# Nanobody design against a bacterial HTH crp-type domain-containing protein

Target, an HTH crp-type domain-containing protein: MPTRGDKRLLSYFSECIKRTGSYEFDIPYNRQQLADYLNVERSALSNELSLMQRDGLIRYEKNHFAVTEQLG

Starting nanobody (both chains numbered sequentially): QVQLVESGGSLVQPGGSLRLSCAASGRTYITPVSGWFRQAPGKEREFVAAISWDDGSTNYADSAKGRFTLSRDNTKNTVYLQMNSLKPDDTAVYYCAAGFLDLLVTKASRYHYWGQGTQVTVSS

Here is the predicted structure of the unmutated complex.
Amino acid sequence: MPTRGDKRLLSYFSECIKRTGSYEFDIPYNRQQLADYLNVERSALSNELSLMQRDGLIRYEKNHFAVTEQLG
Amino acid sequence: QVQLVESGGSLVQPGGSLRLSCAASGRTYITPVSGWFRQAPGKEREFVAAISWDDGSTNYADSAKGRFTLSRDNTKNTVYLQMNSLKPDDTAVYYCAAGFLDLLVTKASRYHYWGQGTQVTVSS
Repeated sequence: MPTRGDKRLLSYFSECIKRTGSYEFDIPYNRQQLADYLNVERSALSNELSLMQRDGLIRYEKNHFAVTEQLG
Repeated sequence: QVQLVESGGSLVQPGGSLRLSCAASGRTYITPVSGWFRQAPGKEREFVAAISWDDGSTNYADSAKGRFTLSRDNTKNTVYLQMNSLKPDDTAVYYCAAGFLDLLVTKASRYHYWGQGTQVTVSS
């Protein structure tokens, strides 16, 4: 079953894109701060980010995130 | 993963109506936007319409405005495309698409999940 954290993370990314006008952005939080902001367990957040990156939906390093386009 | 299955494509006379369905399964909460694209023979896939599951807002291509209506059924994880006043130019394979961002974008590369398509043919 999907978790509440997955939905909140995706909503957060959508807001970042709306605010910056860019699919690539920095956030003002480290991982613990982001987990606290989204009201989710840090381990669940880290797992979801890893799955999204593995699936080619995002790339990230530290506080920098990029939402990828589907190639082809 | 999210799986999308379109249905409802048929042969219909000009001026007729048709309702397409797109049933979603899997991790459907990660796809807050559903949309429809279509591809006629020899043409590129073009945007038709998109809807946000969150607030129900919609974006329609000019070719669809006034004739096509998106709706959704949260209990069935299904979106519907009601197509009225169909014209021969509407003949295409219609594809359901889903995006993981709550943005009603028109660019196909921003949609990460796709169905296999359903054929709509408008002919006498």

All structures and changes in binding were computed, and none was checked by experiment.

## 1. Candidate Y29W/L103I/Y111R

Y29W in CDR1, with L103I and Y111R in CDR3, was predicted to be damaging relative to the starting nanobody, which remained the baseline (the best design so far). Neither sequence had a reliable binding pose, so contacts could not explain the difference.

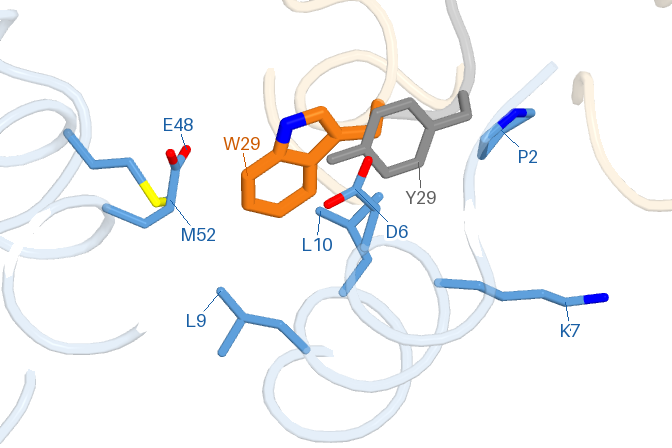
Y29W near target D6, L10 and E48, with the old side chain gray, the new one orange and target residues blue. Dashes in these pictures mark polar contacts in a single prediction; a bond that most other predictions lack is treated as absent in the text.

## 2. Candidate P32S

The CDR1 edit P32S was predicted to be advantageous and entered the baseline. A credible pose emerged, in which S32 formed a hydrogen bond with target K7. Removing proline's backbone constraint may also have helped the loop settle.

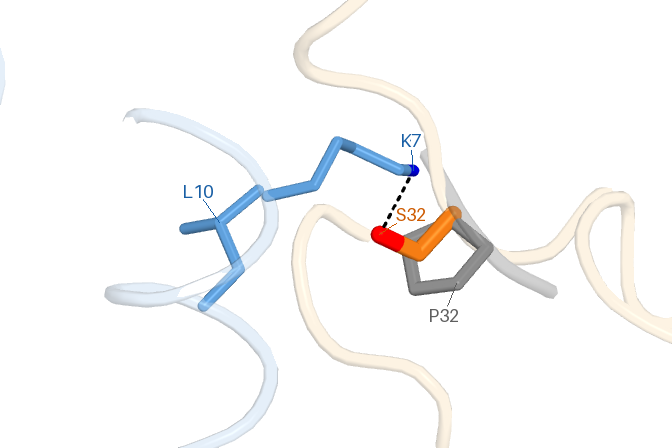
P32S with target K7 and L10.

## 3. Candidate T31D/H112M

Together, T31D and H112M were predicted to be severely damaging, leaving no dependable pose. T31 had only grazed target K7, whereas H112 in CDR3 had packed against target L57 and Q70 and hydrogen-bonded to T68, including its backbone. Methionine lacks histidine's polar ring, a plausible but unisolated cause.

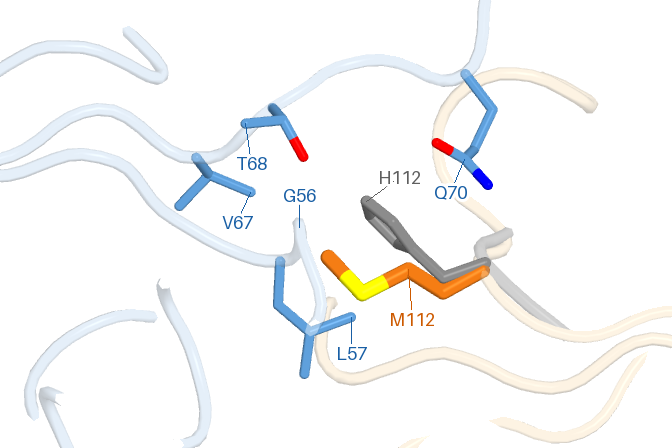
H112M overlaid on the earlier pose, near target L57, T68 and Q70.

## 4. Candidate L101W/Y113T

For L101W and Y113T in CDR3, the prediction was heavily damaging, and the pose became uncertain. L101 had rested on target L10 and V67, while Y113 had merely brushed L57. Tryptophan may have been too bulky for that hydrophobic surface, although neither edit was tested alone.

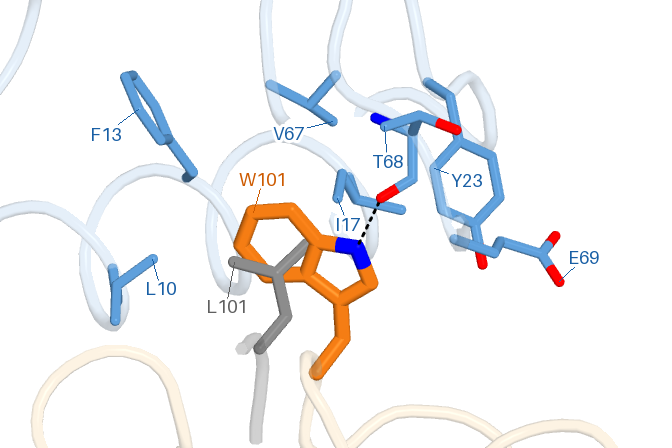
L101W near target L10, F13, I17 and V67.

## 5. Candidate Y29H/F100Y

Pairing Y29H with F100Y was predicted to be damaging. Y29 had packed against target P2 and D6, and F100 in CDR3 against L10, M52, L57, I58 and V67. The candidate could not be placed reliably. Adding a hydroxyl among such nonpolar neighbours may have been costly, as may shrinking the ring at 29.

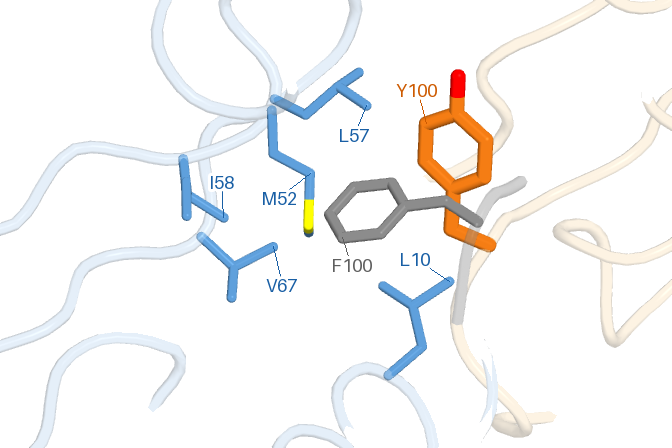
F100Y among target L10, M52, L57, I58 and V67.

## 6. Candidate I30L/L101Q

I30L combined with L101Q was predicted to be strongly damaging, with no clear pose. I30 in CDR1 had lightly touched target L10, E48 and L57. Glutamine's polar amide seemed a poor replacement for leucine against target L10 and V67, but I30L may have contributed.

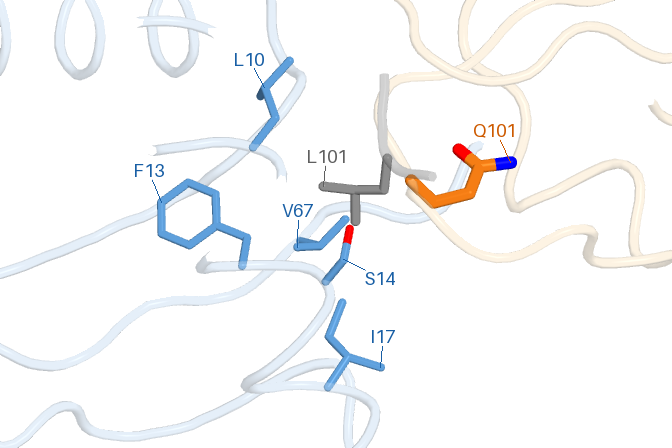
L101Q overlaid on the earlier pose, near target L10, F13 and V67.

## 7. Candidate Y29F/F100Y/Y111L

The combination of Y29F, F100Y and Y111L was predicted to be very damaging, and no trustworthy pose remained. It removed the hydroxyl from Y29, beside target P2 and D6, and replaced Y111, which had scarcely reached target Q70. The recurrence of F100Y suggested, without proving, that its hydrophobic site disfavored a polar group.

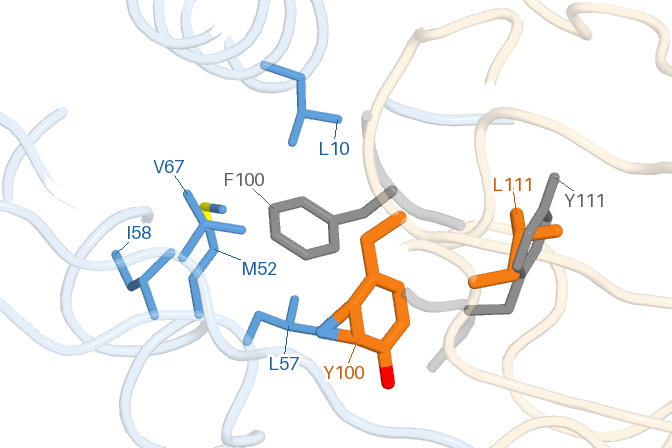
F100Y and Y111L, with target L10, M52, L57, I58 and V67.

## 8. Candidate R27K

On its own, R27K in CDR1 was predicted to be severely damaging. R27 had formed salt bridges with target E48 and D55, whereas the lysine variant had no convincing pose. Since the charge was unchanged, arginine's longer reach and broad guanidinium group were probably needed to span both helical acids.

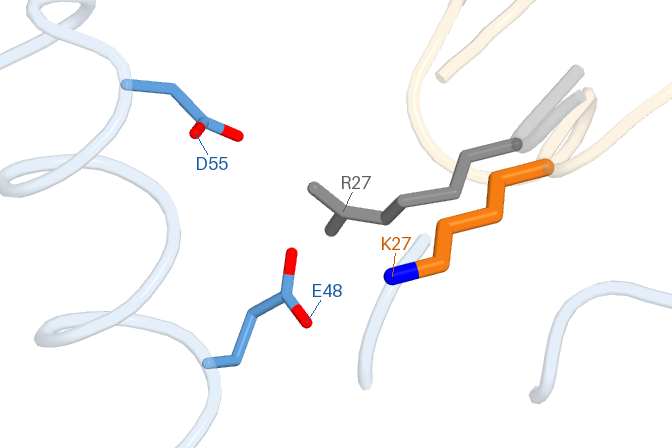
R27K with target E48 and D55.

## 9. Candidate L101F/D102I/S109Y

Three CDR3 edits, L101F, D102I and S109Y, were jointly predicted to be highly damaging, leaving the pose unresolved. L101 had packed on target L10 and V67, and the D102 backbone had bonded to S14. S109 had lain against target E69 and Q70, hydrogen-bonding to the former and pairing backbones with the latter. Either new aromatic ring could have crowded these close contacts.

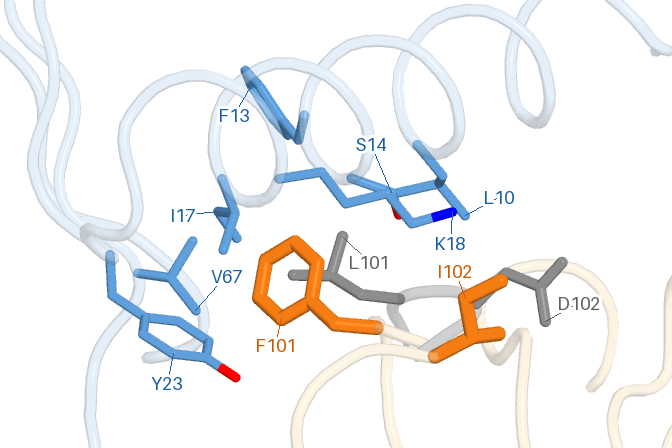
L101F and D102I overlaid on the earlier pose, near target L10, S14 and V67.

## 10. Candidate I30V/S109T/R110Y

The prediction for I30V, S109T and R110Y was damaging, and the candidate lacked a reliable pose. R110 had packed against target Y23 and formed a salt bridge with E69, which neutral tyrosine could not reproduce. Branching at 109, close to the same target loop, or trimming the lightly engaged I30 could also have mattered.

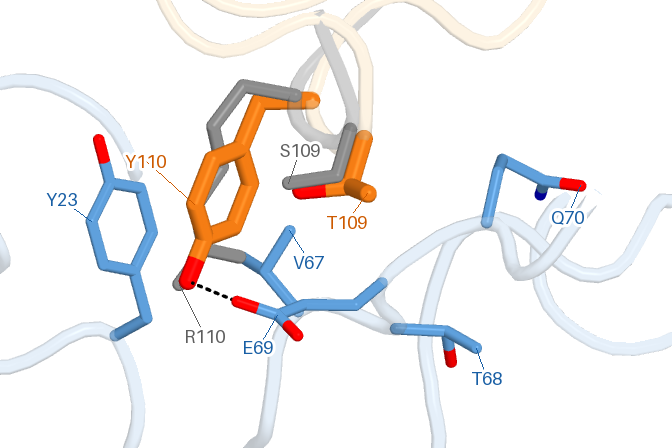
R110Y and S109T near target Y23, E69 and Q70.

## 11. Candidate T31L/D54N

T31L, with D54N in CDR2, was predicted to be advantageous, and both edits were carried forward. Marginal contact with target K7 gave way to a hydrogen bond from the L31 backbone, and N54 grazed K7 where D54 had made no stable contact.

Elsewhere, L101 gained packing on target F13 and I17, although F100 lost L10 and binder R27 approached the like-charged target R54. The benefit may have reflected a reseating of the loops, attributable to neither edit alone.

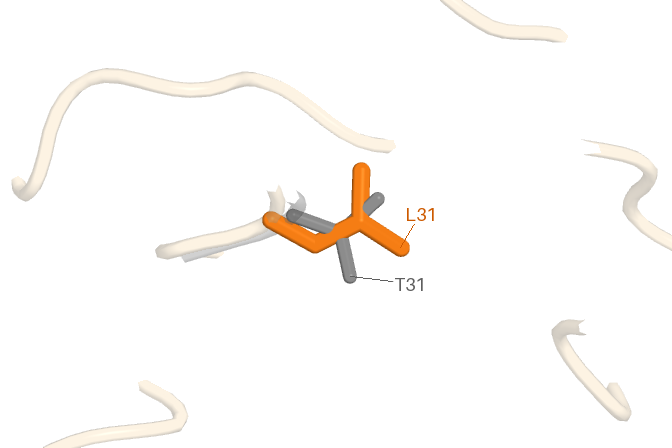
T31L, with no target residue close enough to be drawn.

## 12. Candidate N54W

N54W was predicted to be tolerated, with essentially no change, so the baseline kept asparagine. Tryptophan turned a glancing contact with target K7 into packing on P2 and K7. However, I30 lost target L57, and L101 lost F13 and I17, which may have cancelled the local gain.

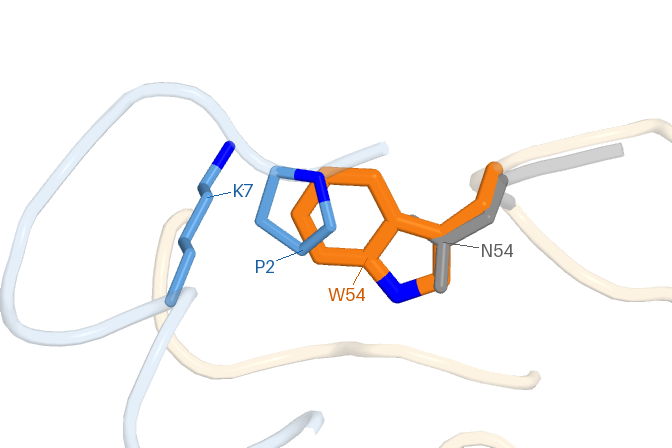
N54W with target P2 and K7.

## 13. Candidate L31I/S32L/K107R

Taken together, L31I, S32L and K107R were predicted to be advantageous and became the baseline. Position 31 lost its backbone bond to target K7 and steady contact altogether. L32 packed against target L10, which S32 had by then only skimmed, and F100 regained L10. In CDR3, R107 preserved lysine's salt bridge with target E69. Better hydrophobic coverage of L10 was a plausible explanation, though the edits were not separated.

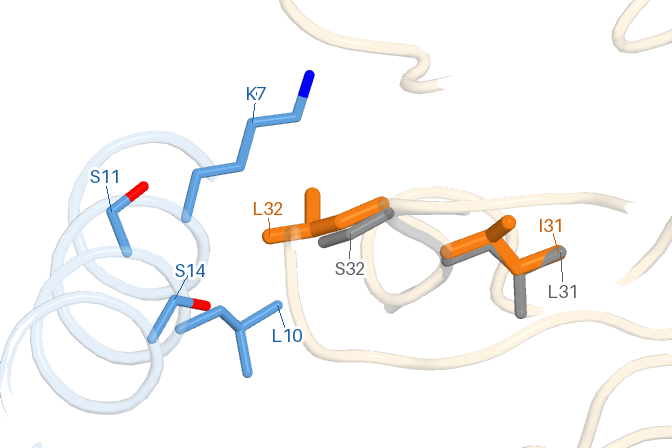
S32L and L31I near target K7, L10, S11 and S14.

## 14. Candidate L103A/R107Y/H112F

L103A, R107Y and H112F in combination were predicted to be strongly damaging, and no dependable pose survived. Alanine shortened a side chain that had covered target I17, K18 and Y23. Tyrosine removed a charge paired with target E69, and phenylalanine could not supply histidine's hydrogen bonding to T68. Any of these losses might have been responsible.

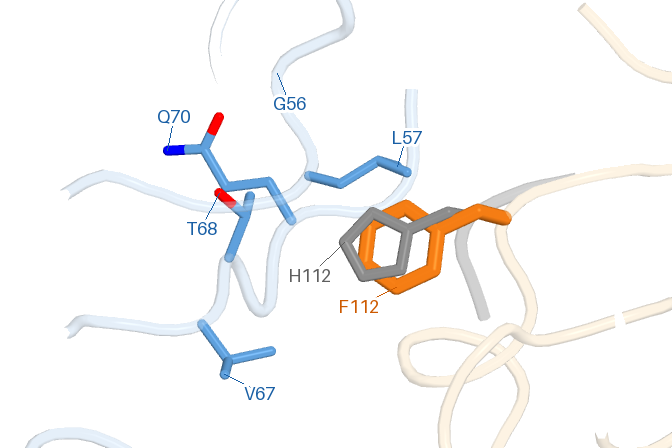
H112F near target L57, T68 and Q70.

## 15. Candidate L103E/S109R/R110S

A severely damaging effect was predicted for L103E, S109R and R110S, again without a credible pose. Glutamate put a charge where leucine had packed on target I17, K18 and Y23. Moving arginine from 110 to 109 apparently failed to compensate for replacing the R110 salt bridge and the S109 hydrogen bond, both to target E69.

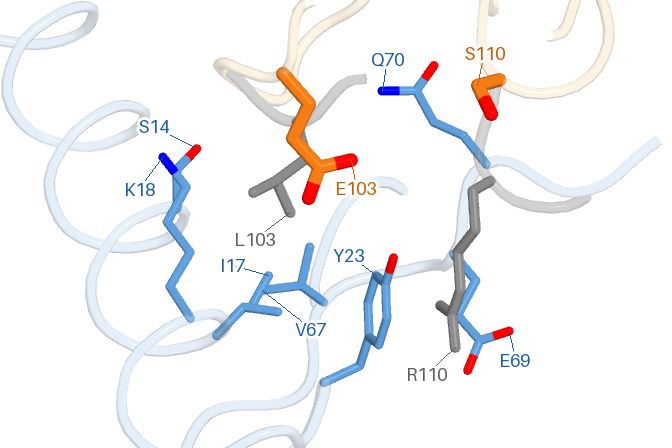
L103E and R110S near target I17, K18, Y23 and E69.

## 16. Candidate L101M

L101M alone was predicted to be damaging. Methionine retained leucine's packing on target F13, I17 and V67 but exchanged Y23 for L10, while R110 gained a hydrogen bond to the target T68 backbone. These contacts did not clearly explain the decline. Leucine's compact, branched shape may have fitted best, consistent with the other substitutions at 101.

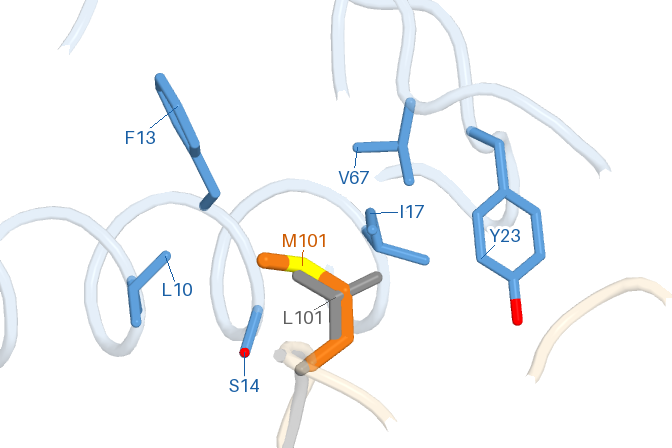
L101M among target L10, F13, I17, Y23 and V67.

## Final design and target preferences

The best design overall was candidate 13: QVQLVESGGSLVQPGGSLRLSCAASGRTYIILVSGWFRQAPGKEREFVAAISWNDGSTNYADSAKGRFTLSRDNTKNTVYLQMNSLKPDDTAVYYCAAGFLDLLVTRASRYHYWGQGTQVTVSS

It differed from the start by T31I, P32L, D54N and K107R. Its predicted binding was far better, and its interface was modelled with moderate confidence.

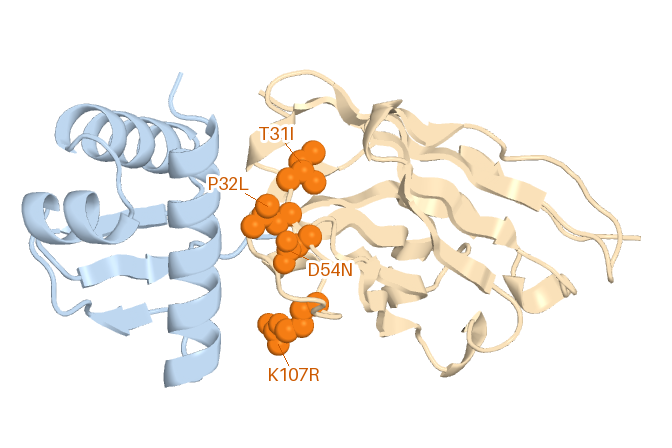
The final complex, with the target pale blue, the binder pale orange and side chains differing from the start as orange spheres.

The predictions favored a hydrophobic core: binder F100 against target L10, M52, L57, I58 and V67, with leucines at 101 and 103 covering the F13, I17 and Y23 surface. In CDR1, I30 and L32 added nonpolar packing on target L10.

Around this core, they favored specific polar partners. Binder R27 paired with target D55, while Y29 hydrogen-bonded to E48. Positive side chains at 107 and 110 and a small serine at 109 engaged target E69, and H112 bonded to T68.

Single edits argued against lysine at 27, proline at 32 and methionine at 101, and tryptophan at 54 offered no net predicted benefit. Combined edits suggested, less firmly, avoiding polar groups at 100, 101 and 103, aromatic bulk at 101 and 109, loss of charge at 107 and 110, and nonpolar replacements for H112.